The starting design is a 118-residue nanobody modelled against the ribonuclease YobL from Streptococcus, whose sequence here may represent a single domain. All structures and binding changes below are computed predictions, not laboratory measurements.

Target: MSIEKTNQSDLKVSMTKIENEHSSFNPNQRLEVNRESELKGEESALHEKTPLNQHDKQELKTETGWSESIVDNIRWKEEAAVYKGLNVIEKDVNGRAYFQRIDIDYNITDEFGKTNKERMLEGKAPLMDGKPVELHHIGQKQDSPLAELTHDEHKGNYRLLHEVPPQTSQIDRSAFAKEKANYWKMRGEEI

Starting nanobody: QVQLQESGGGLVQPGGSLRLSCAASGSDVSDYAMGWYRQVPGKERELVATILTDGSTHFADSARGRFTISRGNAKNTVYLQMNNLKPEDTAVYYCWSKKLNSPSPPTWGQGTQVTVSS

Modelled complex:
Amino acid sequence: MSIEKTNQSDLKVSMTKIENEHSSFNPNQRLEVNRESELKGEESALHEKTPLNQHDKQELKTETGWSESIVDNIRWKEEAAVYKGLNVIEKDVNGRAYFQRIDIDYNITDEFGKTNKERMLEGKAPLMDGKPVELHHIGQKQDSPLAELTHDEHKGNYRLLHEVPPQTSQIDRSAFAKEKANYWKMRGEEI
Amino acid sequence: QVQLQESGGGLVQPGGSLRLSCAASGSDVSDYAMGWYRQVPGKERELVATILTDGSTHFADSARGRFTISRGNAKNTVYLQMNNLKPEDTAVYYCWSKKLNSPSPPTWGQGTQVTVSS
């Protein structure tokens, strides 16, 4: 039924679904709340992931300046578009590529009075919009490049950044927790 | 829309210094990140240095300690001071700029050649 908004047949292909269900989702509908995160994409969710071929990867490298390490781990054109929209720049840290944010306010404090710089020197992620910045594995492999994402960016782009339905994780969480703490300390020392 | 013009490249002996300039025009870039990449023939373009609108900077490991980056008072010009140059610094240096909060790809200059050779 055309819900209260007269929308279906008007070619606004804004359809997305956000909900707590298993994220293998997206297809086709959504409640008012979950539909409107602009995950109301204007096209069928079935076509939202377009694989990159080698020509696409070369164009992406030329356009963005991203390394082969980054580009080879990006799986879809739509995923690349997410990264292009982030306020990040690529940096190599000890042989591993990172998309590092260029918009962190290092002087904002948490609820305990610690600044983002102080948090980072202790191995904690800095806060943006009140939530810790998250490290996302580009390509979802233990050693793949990492992207610094706000919580909302990571959550709002989950389907474009991950395999859906979810695969068994290849990430050793204990090892990654140590890597994250070390990374944030090093990043904080460079500020 | 934004247009970037590099200058200051040239031939210099090992141990020498050069200062590159990048002038932006065509739009207000006061809220853009700006910086420098370089490319050696046959290799990938690599980041050298970035400066943000709040003055904070980021450097590739190969540049840290030898290069500094600064932004002019009007924020439309960015400078890369390169000291203690080595033959492996020989490359075409490209200025770039990236608009914050935008899906637009970065804008690149045409490049300026730096050659470190005796």

Residues are numbered sequentially along each chain, without an antibody numbering scheme. The nanobody engages the target with both its framework and its complementarity-determining regions (CDRs). Framework Leu47 and CDR3 Trp96 rest on target Ile89, a strand residue, while CDR2 Leu52 and CDR3 Leu100 meet target Ile102 in a loop. Nanobody Lys98 and Asn101 hydrogen-bond to target Lys84 and Asn87, respectively, and nanobody Pro105, Pro106 and Trp108 lie along target residues 63 to 65.

## Candidate 1: P103Y

Pro103, in CDR3, only grazes target Lys84 and Gly85. The P103Y variant's affinity is estimated to be close to that of the running best, here the starting design. Tyrosine settles against target Gly85 and the pose shifts, apparently for no net gain. The mutation is not kept.

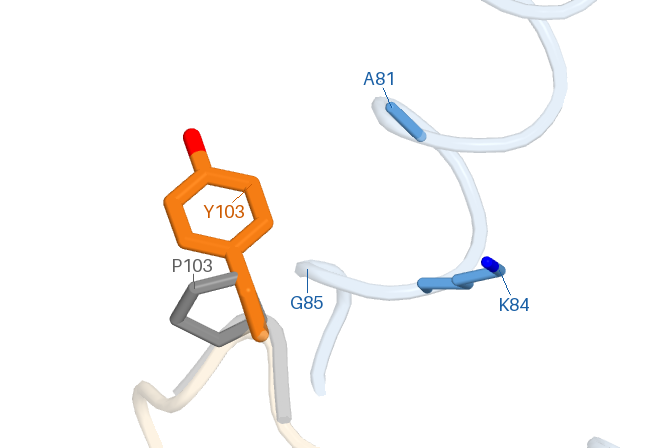
P103Y near target Ala81, Lys84 and Gly85, with the old side chain gray, the new one orange and target residues blue. Throughout, dashed lines are the polar contacts of just the one model drawn; the text counts only contacts that most of the models share.

## Candidate 2: A33S

Ala33, in CDR1, lightly brushes target Ile102. Were the binder to take on A33S, the predicted result would be a large loss of binding. The complex cannot be modelled reliably, and the mutation is dropped. A hydroxyl may be poorly accommodated beside the nonpolar isoleucine.

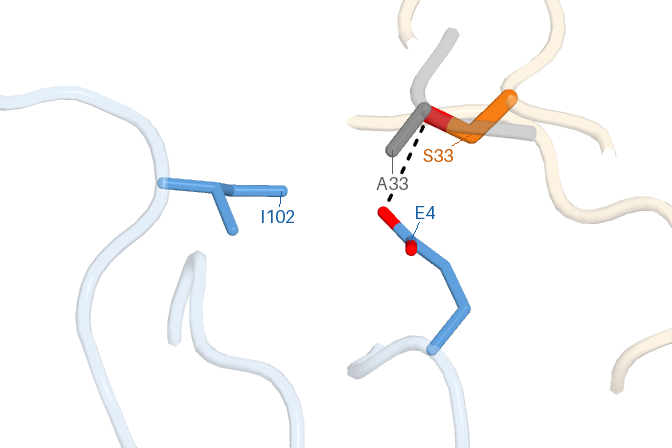
A33S with target Glu4 and Ile102.

## Candidate 3: L52I and L100N

Leu52 in CDR2 and Leu100 in CDR3 both lean on target Ile102, and Leu100 also meets target Asn87. If this pair is tested, it is expected to come out far behind the running best. No dependable binding arrangement emerges, and both are discarded. Weakened hydrophobic packing is plausible, but this candidate cannot apportion the blame.

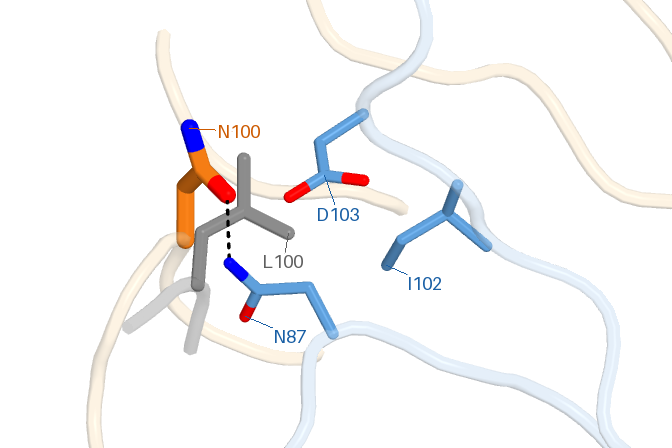
L100N with target Asn87, Ile102 and Asp103.

## Candidate 4: L100Q

Here only Leu100 changes, at its seat against target Asn87 and Ile102. The L100Q variant's affinity is estimated to be far lower than that of the running best. Its placement is uncertain, so no new contacts can be assigned. A polar amide probably covers isoleucine less well than leucine does, and Leu100 stays.

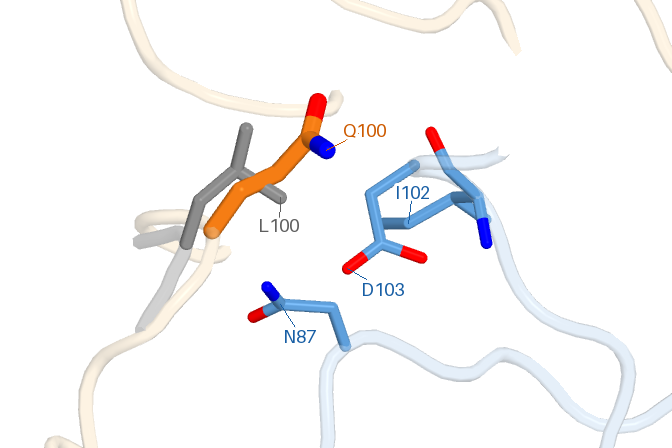
L100Q, overlaid on the earlier pose, with target Asn87, Ile102 and Asp103.

## Candidate 5: L52E

This mutation puts a negative charge in place of Leu52, which rests on target Ile102. With L52E, the predicted result is an improvement in binding. Glutamate still touches Ile102, presumably through its methylene groups, but the contacts do not explain the gain. L52E joins the running best.

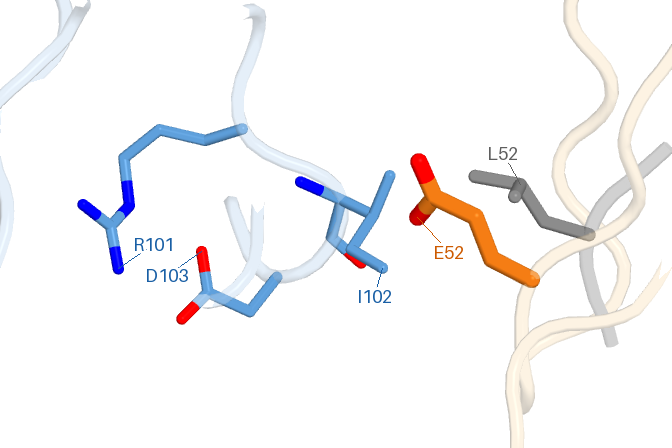
L52E with target Arg101, Ile102 and Asp103.

## Candidate 6: W96K and P106V

In CDR3, Trp96 covers target Ile89 and Pro106 sits against target Thr64. If tested together, W96K and P106V are predicted to fall far behind the running best. The model finds no reliable fit, and neither is retained. Trading an aromatic surface for a charge could be responsible, as could losing proline's rigidity.

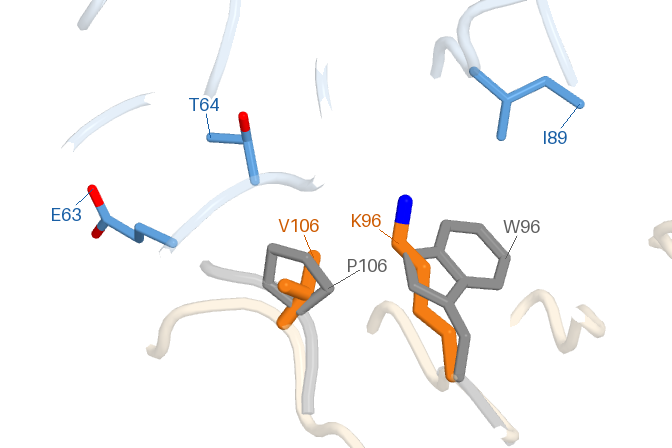
W96K and P106V, overlaid on the earlier pose, with target Glu63, Thr64 and Ile89.

## Candidate 7: P103N and P105A

Of these CDR3 prolines, Pro103 skims target Lys84 and Gly85, while Pro105 lies against target Glu63. The double variant's affinity is estimated to be about equal to that of the running best. Asn103 just reaches target Gly85, and Ala105 preserves the Glu63 contact, suggesting that neither proline ring is essential. The running best is unchanged.

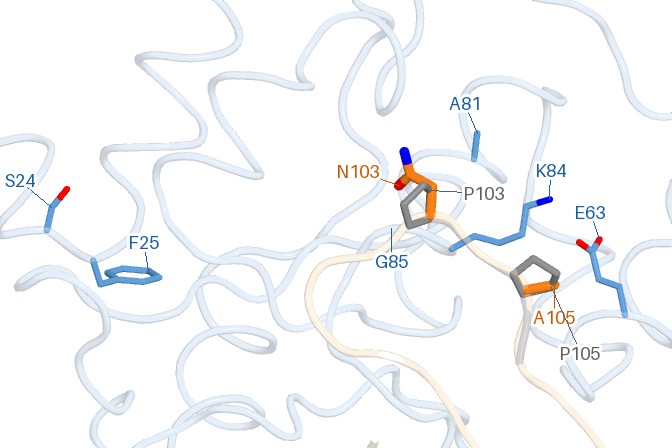
P103N and P105A with target Ser24, Phe25, Glu63, Ala81, Lys84 and Gly85.

## Candidate 8: L100N

Leu100, spanning target Asn87 and Ile102, now becomes asparagine on its own, in the design carrying Glu52. Were the binder to adopt L100N, the expected result would be a loss of binding. Asparagine keeps the Asn87 contact but loses Ile102, although nanobody Arg45 gains a hydrogen bond to the backbone of target Thr62. As with glutamine, poorer nonpolar coverage is the likely cost. Leucine remains.

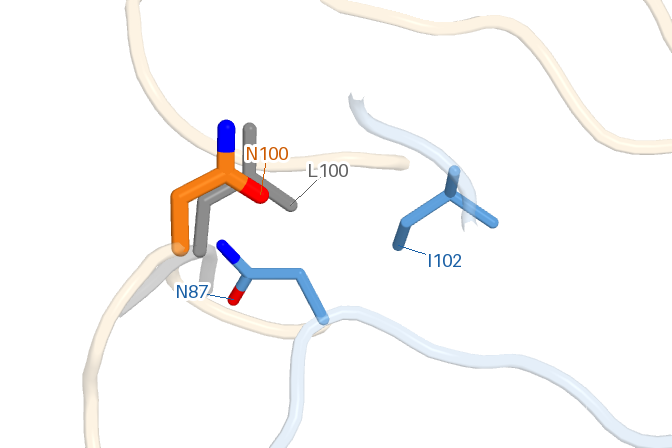
L100N with target Asn87 and Ile102.

## Candidate 9: S102L

The nanobody's Ser102, in CDR3, has only glancing contact with target Lys84 and Gly85. If S102L is tested, it should, by prediction, come out behind the running best. Leucine makes the same marginal contacts, which leaves the decline unexplained. The mutation is set aside.

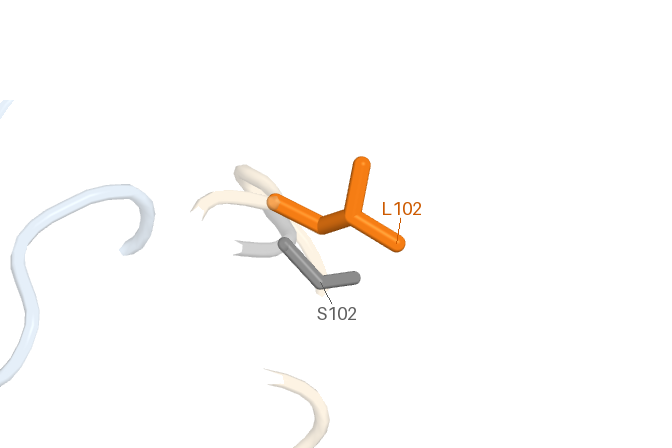
S102L, with no target residue near enough to be drawn.

## Candidate 10: T50Y

Thr50, in CDR2, touches target Ile89. The T50Y variant's affinity is estimated to be higher than that of the running best. Tyrosine reaches both target Ile89 and Ile102, while nanobody Lys98 gains contact with Ile102 and a hydrogen bond to the backbone of target Leu86. The broad ring probably joins the two hydrophobic contacts into one surface. T50Y is carried forward alongside L52E.

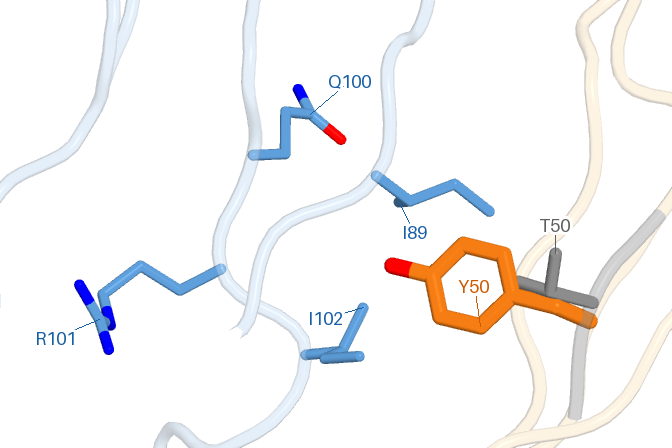
T50Y with target Ile89, Gln100, Arg101 and Ile102.

## Candidate 11: H58S

His58, in CDR2, rests against target Tyr106. Were the binder to take on H58S, the model would anticipate a large loss of binding. The nanobody adopts a different pose, with serine touching target Phe112 and hydrogen-bonding to target Lys124. The histidine ring may help hold the earlier orientation, and it is retained.

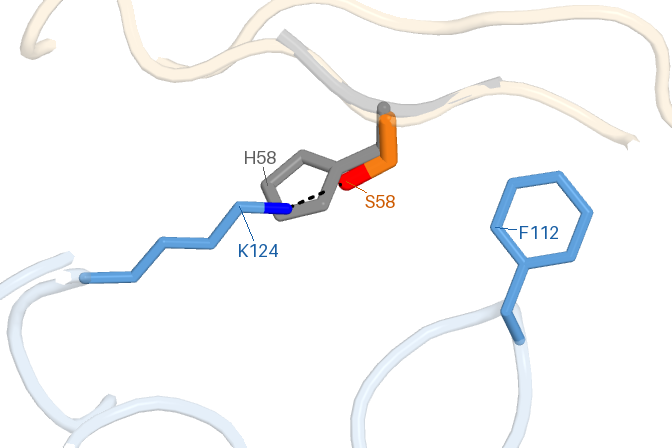
H58S with target Phe112 and Lys124, the old binder overlaid on the new pose.

## Candidate 12: P105R

This mutation places a positive charge at Pro105, which contacts target Glu63. If tested, P105R is expected to finish far behind the running best. Arginine does form a salt bridge with Glu63, and nanobody Leu100 picks up target Asp103, but nanobody Leu47 loses target Ile89. The long side chain may disturb packing worth more than the ion pair. Proline stays.

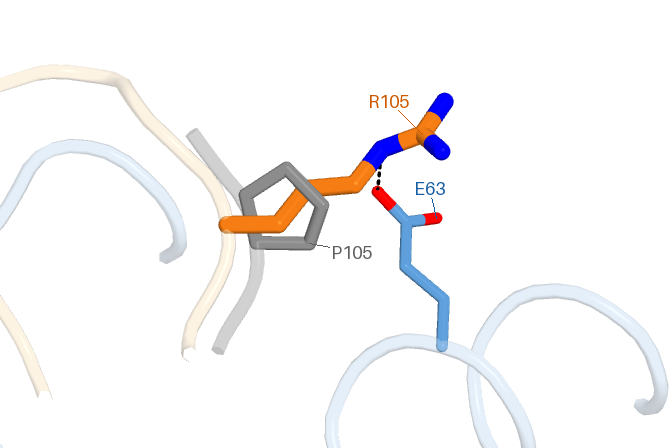
P105R with target Glu63.

## Candidate 13: P105K

Lysine now replaces the same Pro105 beside target Glu63. The variant's affinity is estimated to be far below that of the running best. No trustworthy complex is obtained, and the mutation is dropped. Since alanine is tolerated in candidate 7, this position seems to suit compact side chains better than long, positive ones.

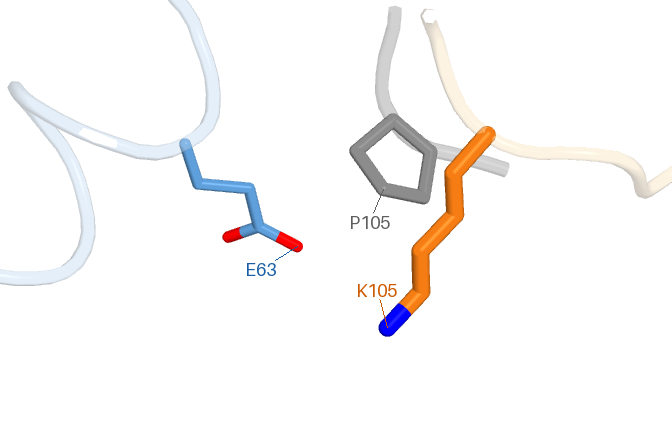
P105K, overlaid on the earlier pose, with target Glu63.

## Candidate 14: V29I and E52I

Val29, in CDR1, has no consistent target contact, whereas Glu52 in CDR2 lies against target Ile102. Were the binder to take on both mutations, the predicted result would be improved binding. Ile29 likewise makes no lasting contact, and Ile52 stays against target Ile102.

In the framework, Tyr37 and Trp108 gain hydrogen bonds to the backbones of target Glu90 and Thr64, respectively, and Glu44 forms a salt bridge with target Lys61. Nanobody Phe59 loses its backbone hydrogen bond to target Lys91. Nanobody Arg64 loses its salt bridge with target Glu190 but also escapes the like charge of Lys91. A subtle reseating may underlie the gain, though neither mutation can be credited alone. Both enter the running best.

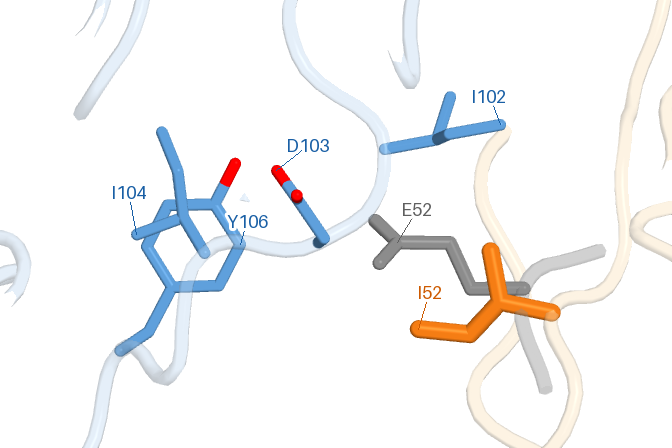
E52I with target Ile102, Asp103, Ile104 and Tyr106.

## Candidate 15: L100W

Tryptophan brings a much larger side chain to the site where Leu100 meets target Asn87 and Ile102. If L100W is tested, it is predicted to land far behind the running best. The ring touches target Ile102 and Asp103 but leaves Asn87. Nanobody Leu47 loses target Lys91, nanobody Arg64 again approaches that lysine, and nanobody Trp108 loses its hydrogen bond to target Thr64. The bulk probably unsettles the interface, so size appears to matter here as well as hydrophobicity. Leucine is kept.

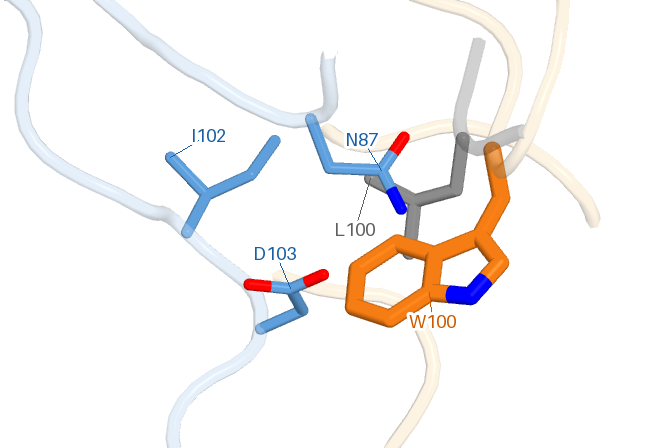
L100W with target Asn87, Ile102 and Asp103.

## The resulting design

Candidate 14 is the best overall, differing from the start by V29I, T50Y and L52I. Its interface is modelled with confidence, and its predicted binding is far better than the starting design's.

Final nanobody: QVQLQESGGGLVQPGGSLRLSCAASGSDISDYAMGWYRQVPGKERELVAYIITDGSTHFADSARGRFTISRGNAKNTVYLQMNNLKPEDTAVYYCWSKKLNSPSPPTWGQGTQVTVSS

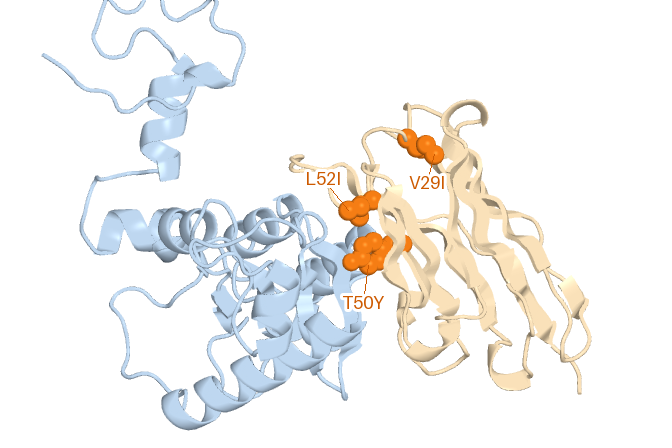
The final complex, with the target pale blue, the binder pale orange and side chains that differ from the start as orange spheres.

## What the target asks of a binder

The predictions favor close, largely nonpolar coverage of target Ile89 and Ile102. Nanobody Tyr37, Leu47 and Trp96 surround the first, Ile52, Lys98 and Leu100 meet the second, and aromatic Tyr50 spans both. Binder position 100 does best with leucine, while position 52 is more permissive, accepting glutamate or isoleucine. Around this center, nanobody Glu44, Lys98, Asn101 and Trp108 supply polar contacts, many to the target's backbone, although their individual contributions are untested.

The predictions also favor keeping the binder's small Ala33, the ring of His58, Ser102, and a compact residue at 105. They argue against amides or tryptophan at 100, long positive side chains at 105, and replacing Trp96 and Pro106 together with lysine and valine. On this surface, a new salt bridge or hydrogen bond does not appear to repay disturbing the packing around the two isoleucines.